A site that mixes aromatic side chains, charged groups and exposed backbone asks a binder to cover nonpolar surface while leaving polar atoms with partners. That is the problem posed by this bacterial YchJ-like middle NTF2-like domain-containing protein, and the binder here is a nanobody. All structures and binding changes below are computed rather than measured.

The target sequence is: MRCPCSSGLPYAECCGPVHDGARLAPTAEALMRSRYAAFALRRTDWLLASWDAATRPASIEPGDERWIGLEIEATEAGGPFDREGVVTFRASYVEDGERFVVHERSRFRRTDAWRYVDGVQLG

The starting nanobody is: EVQLVESGGGLVQPGGSLTLSCAASGFTFSIVGMAWYRQAPGKKRELVAGIRSNGRTNYMDSVKGRFTISRDNAKNSVYLQMNSLRAEDTAVYYCAREVVRGLGGRVERHWGQGTLVTVSS

Numbering runs sequentially along each chain, not by an antibody scheme, and residues belong to the binder unless marked as the target's. Each design is compared with the parent sequence, meaning the best so far.

The first design makes two replacements in CDR3, G104Y and G105Y. Both glycines hydrogen-bond through their backbones to target Y116, and G105 also to target E104. The variant is predicted to bind far less tightly than the parent sequence, and it has no reliable pose. Two large rings may crowd the loop or change its shape, though their effects cannot be separated.

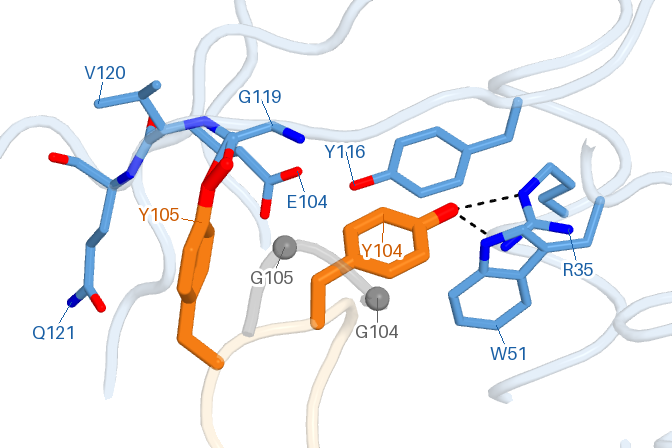
G104Y and G105Y near target R35, E104 and Y116, with old side chains gray, new ones orange and target residues blue. The close-ups each come from a single predicted structure, whose polar contacts are dashed; the text counts only contacts that most of the models share.

L103R replaces a CDR3 leucine that rests against target Y36, F39, W67 and F89. The predicted outcome is a large loss of affinity. No dependable placement emerges, but burying a charge among these aromatic rings would probably be costly.

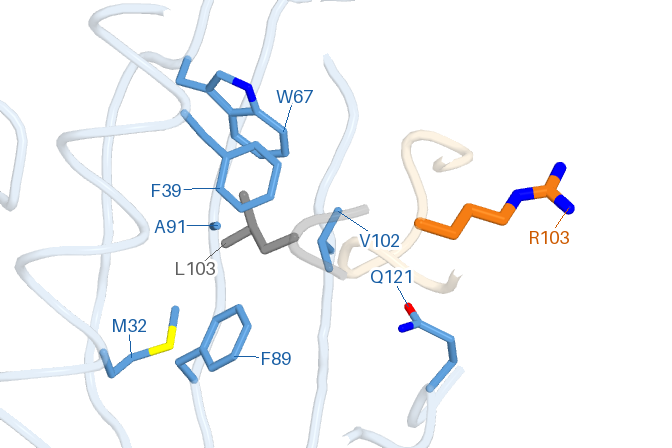
L103R laid onto the earlier design's pose, near target F39, W67 and F89.

In CDR2, R52S shortens an arginine that lies against target S59. The replacement is modelled as affinity-enhancing and enters the parent sequence. S52 only grazes target S59 and E61, while V100 loses its contact with target W51 and G105 its bond to target E104. These contacts do not explain the gain.

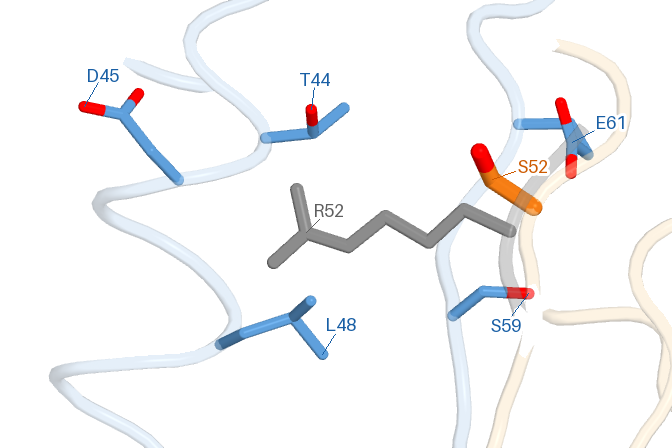
R52S beside target S59 and E61.

The next design pairs V32K, at a CDR1 valine that brushes target E61, with G104M, at the glycine bonded to target Y116. It is expected to bind much more weakly than the parent sequence, and its position on the target is uncertain. Losing G104 is a feature shared with the tyrosine design, although the lysine could also be responsible.

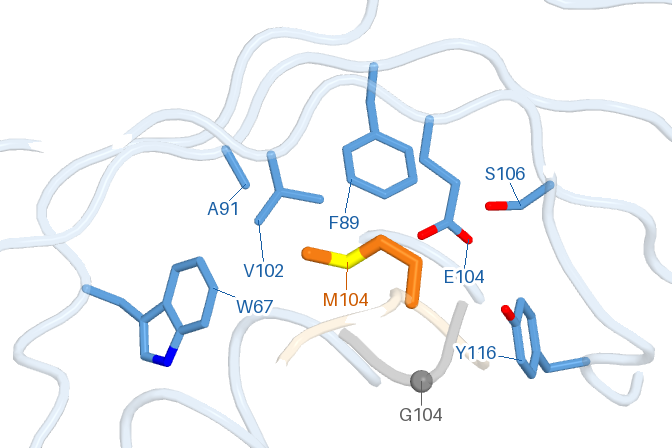
G104M overlaid on the earlier design's pose, near target F89, E104 and Y116.

I31L, R106I and V107I come together. In the parent sequence, I31 in CDR1 skims target E61, while in CDR3, R106 has no steady partner and V107 sits against target W51. The prediction is a gain of affinity, and all three are carried forward. L31 remains marginal, I106 meets target Q121, and I107 lies on target P57. The added packing at position 106 is a plausible contributor, but no design isolates it.

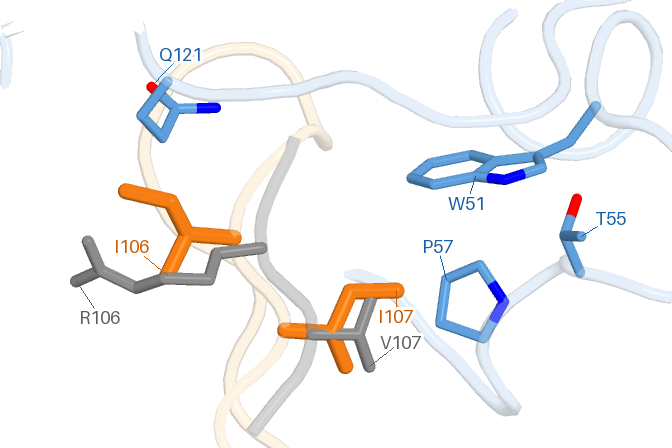
V107I and R106I with target W51, P57 and Q121.

G33Q and G105N alter two glycines that make backbone hydrogen bonds, G33 in CDR1 to target E61 and G105 to target Y116. The pair is computed to be strongly affinity-reducing, and yields no trustworthy pose. Glycine permits close approach and unusual backbone angles, so a side chain at either position may disturb those bonds.

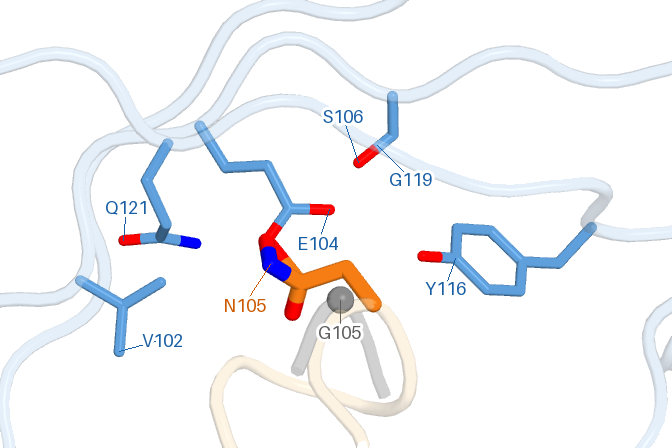
G105N near target E104, Y116 and Q121.

L103G removes the leucine lying among target Y36, F39, W67 and F89, while I107V restores valine where isoleucine touches target P57. This variant is predicted to bind more tightly than the parent sequence, and takes its place. G103 makes only glancing contact with the aromatic pocket, and V107 reaches both target W51 and P57. Nearby, V100 gains target F39, and the G104 backbone now bonds to target R35 and E104. A smaller, more flexible residue 103 may let the loop settle into better hydrogen bonding, though the valine may share the credit.

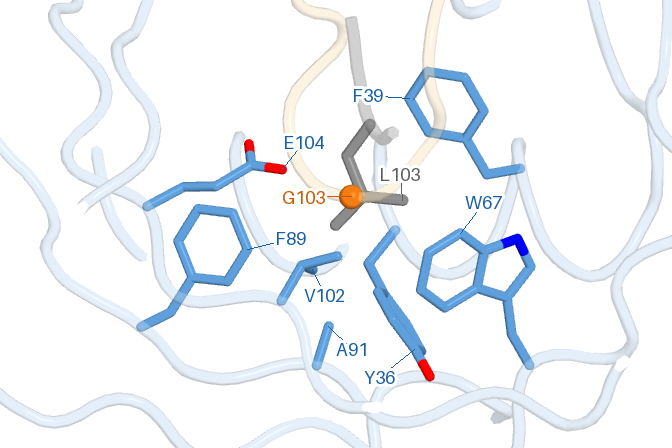
L103G among target Y36, F39, W67 and F89.

L31H changes a residue at the fringe of target E61, and E98Y changes a CDR3 glutamate that lies against target P57 and hydrogen-bonds to the backbone of target A58. A large loss of affinity is predicted, with no well-defined complex. E98 has more contacts to lose, making its replacement the likelier cause.

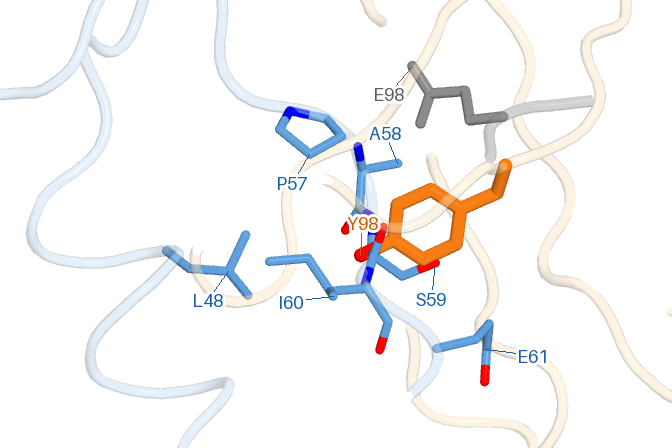
E98Y superimposed on the earlier design's pose, beside target P57, A58 and S59.

S53I, R101G and R109K each replace a hydrogen-bonding residue. S53 in CDR2 holds target E61 through both backbone and side chain, while in CDR3, R101 bonds to target Q121 and R109 to the backbone of target T55. The combination is modelled as sharply affinity-reducing. The nanobody adopts a different pose, with I53 against target V120, the G101 backbone bonded to target R35, and K109 lacking a stable partner. The shift suggests that one or more of the original residues helps set the orientation.

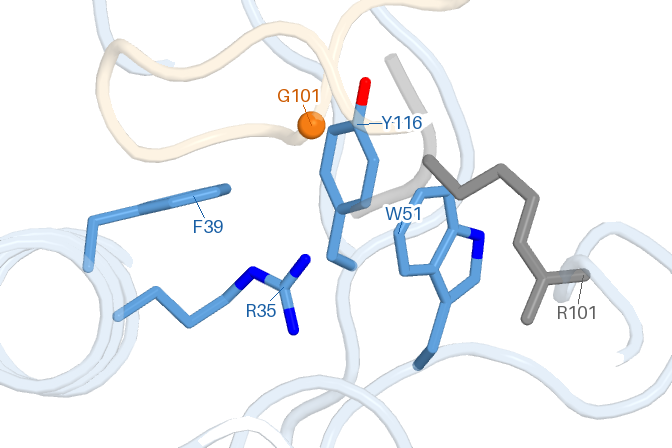
R101G near target R35, F39 and W51, with the old binder laid onto the new pose.

Another design combines V32K, G103D and V107I. V32 lightly touches target E61, G103 skirts the aromatic pocket and target E104, and V107 contacts target W51 and P57. The variant is expected to bind far less tightly than the parent sequence, and cannot be placed reliably. Aspartate would seem ill suited to a nonpolar pocket bordered by a glutamate, but V32K has now appeared in two large losses and remains a suspect.

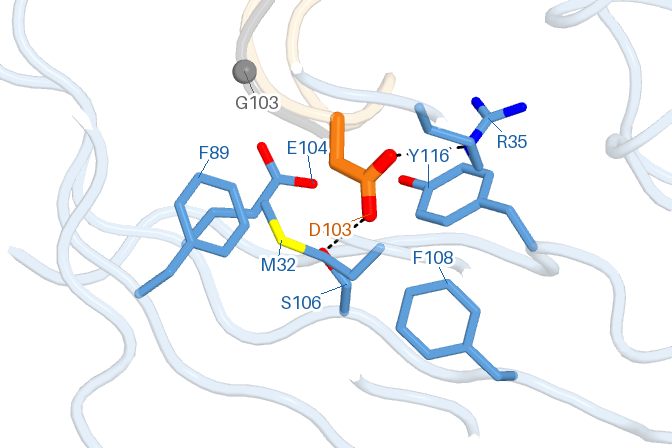
G103D near target R35, F89 and E104.

S52R, V100F and G104F enlarge three residues. S52 grazes target S59 and E61, V100 nestles among target F39, W51, P57 and I60, and G104 bonds to target R35 and E104. The computed outcome is a steep loss of affinity, without a credible pose. S52R undoes an earlier gain, and phenylalanine may overfill the space around V100 or displace the backbone at 104.

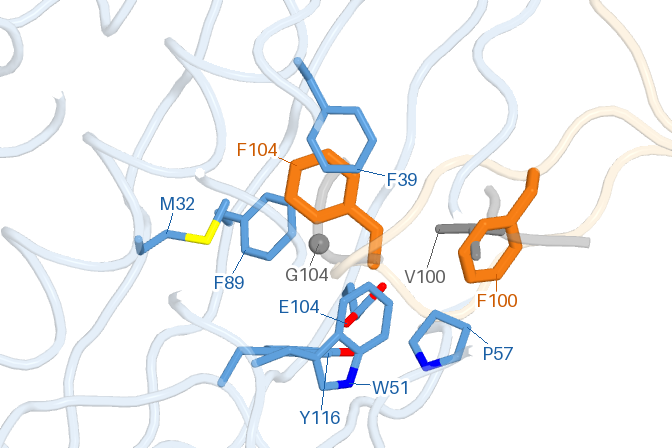
G104F and V100F with target F39, W51, P57 and F89.

V107E, on its own, puts a carboxylate where valine covers target W51 and P57. It is predicted to be strongly affinity-reducing. E107 finds no lasting contact, G104 loses its bond to target E104, and I106 parts from target E104 and G119. A new salt bridge between R101 and target E95 does not compensate. The nonpolar contact at 107 probably holds neighbouring CDR3 residues in place as well.

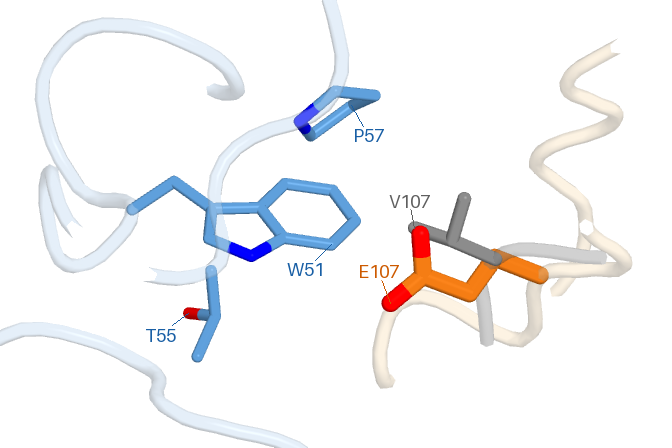
V107E beside target W51, T55 and P57.

G104F and I106G change the glycine bonded to target R35 and E104, and the isoleucine that now lies along target E104, G119, V120 and Q121. Modelled binding is much weaker than for the parent sequence. F104 does find room, among target M32, Y36, F39, W67, F89 and V102, while G106 merely brushes target Y116. Filling the pocket apparently cannot repay the loss of the backbone bonds and the isoleucine's packing together.

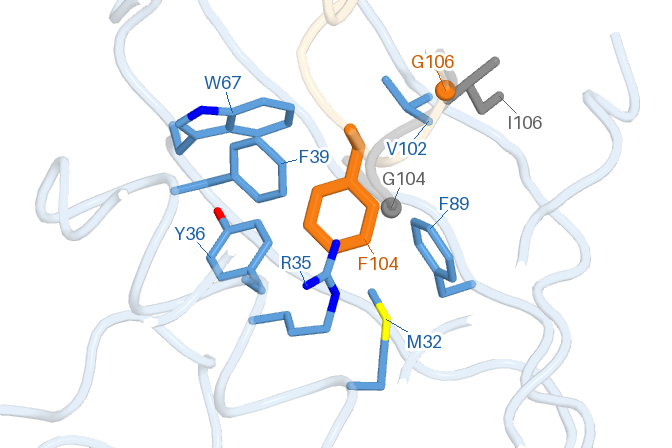
G104F and I106G with target Y36, F39, W67 and F89.

G33H adds a ring to the glycine whose backbone bonds to target E61. The prediction is a large drop in affinity. H33 lies against target S59 and E61 and bonds to the latter's backbone, and binder R56 gains a salt bridge to that same glutamate. However, S53 loses its backbone bond to target E61, and V100 loses target F39 and I60. The histidine seems to win local contacts by nudging the wider interface out of position.

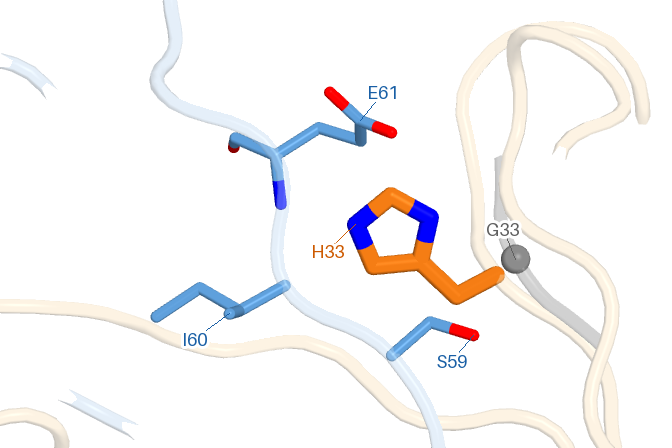
G33H next to target S59, I60 and E61.

I51T, E98Q and G103W span CDR2 and CDR3. I51 scarcely reaches target S59, E98 engages target P57 and A58, and G103 sits loosely at the aromatic pocket. The set is computed to be heavily affinity-reducing, and no reliable complex forms in the prediction. Tryptophan may be too bulky here, or glutamine a poor substitute for glutamate, but the causes cannot be separated.

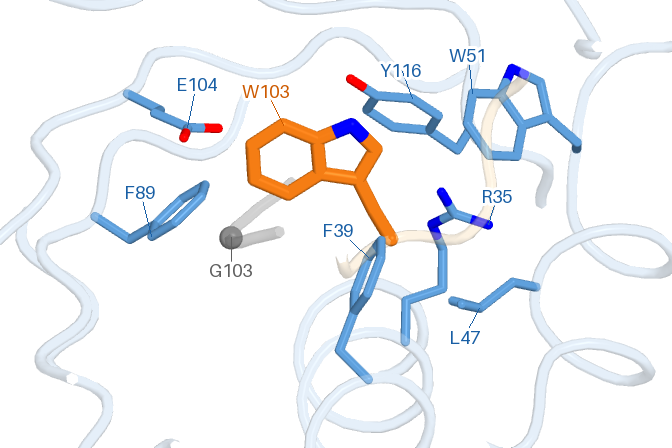
G103W laid onto the earlier design's pose, near target R35, F39, W51 and F89.

The best design overall is the one produced by L103G and I107V. It differs from the start by I31L, R52S, L103G and R106I, has a confidently modelled interface, and is predicted to bind far more tightly than the starting nanobody.

Its sequence is: EVQLVESGGGLVQPGGSLTLSCAASGFTFSLVGMAWYRQAPGKKRELVAGISSNGRTNYMDSVKGRFTISRDNAKNSVYLQMNSLRAEDTAVYYCAREVVRGGGGIVERHWGQGTLVTVSS

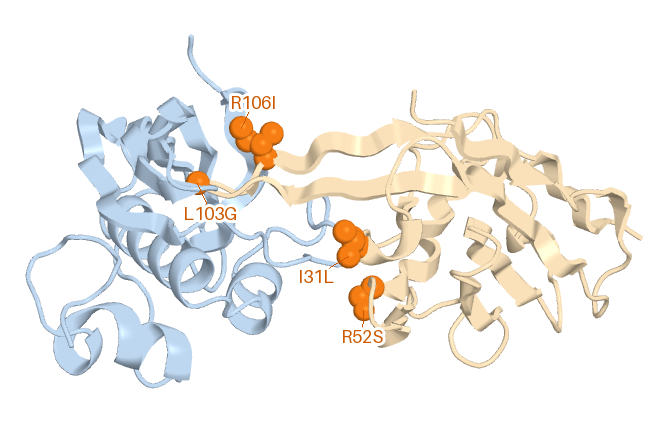
The whole final complex, with the target pale blue, the binder pale orange and the side chains that differ from the start as orange spheres.

The predictions favor a binder that engages two neighbouring surfaces. Along the target loop from T55 to E61, the contacts are largely polar: G33 and S53 bond to target E61, N58 and E98 to the backbone of target A58, and R109 to that of target T55, with framework L47 resting on target A58. Here the preference is for glycine at 33 and for serine over arginine at 52.

Around the aromatic pocket and adjoining strands, they favor a CDR3 with medium-sized aliphatic side chains at 100, 106 and 107, flanking glycines at 103 to 105. That glycine-rich tip offers its backbone to target R35, E104 and Y116, while R101 bonds to target Q121. The clearest things to avoid, each tested alone, are arginine at 103, glutamate at 107 and histidine at 33. Adding side chains at 104 or 105, or replacing S53, E98 or V100, also accompanies large predicted losses, though only in combinations. On this target, extra contacts appear to be worth little when they cost the backbone hydrogen bonds and packing around them.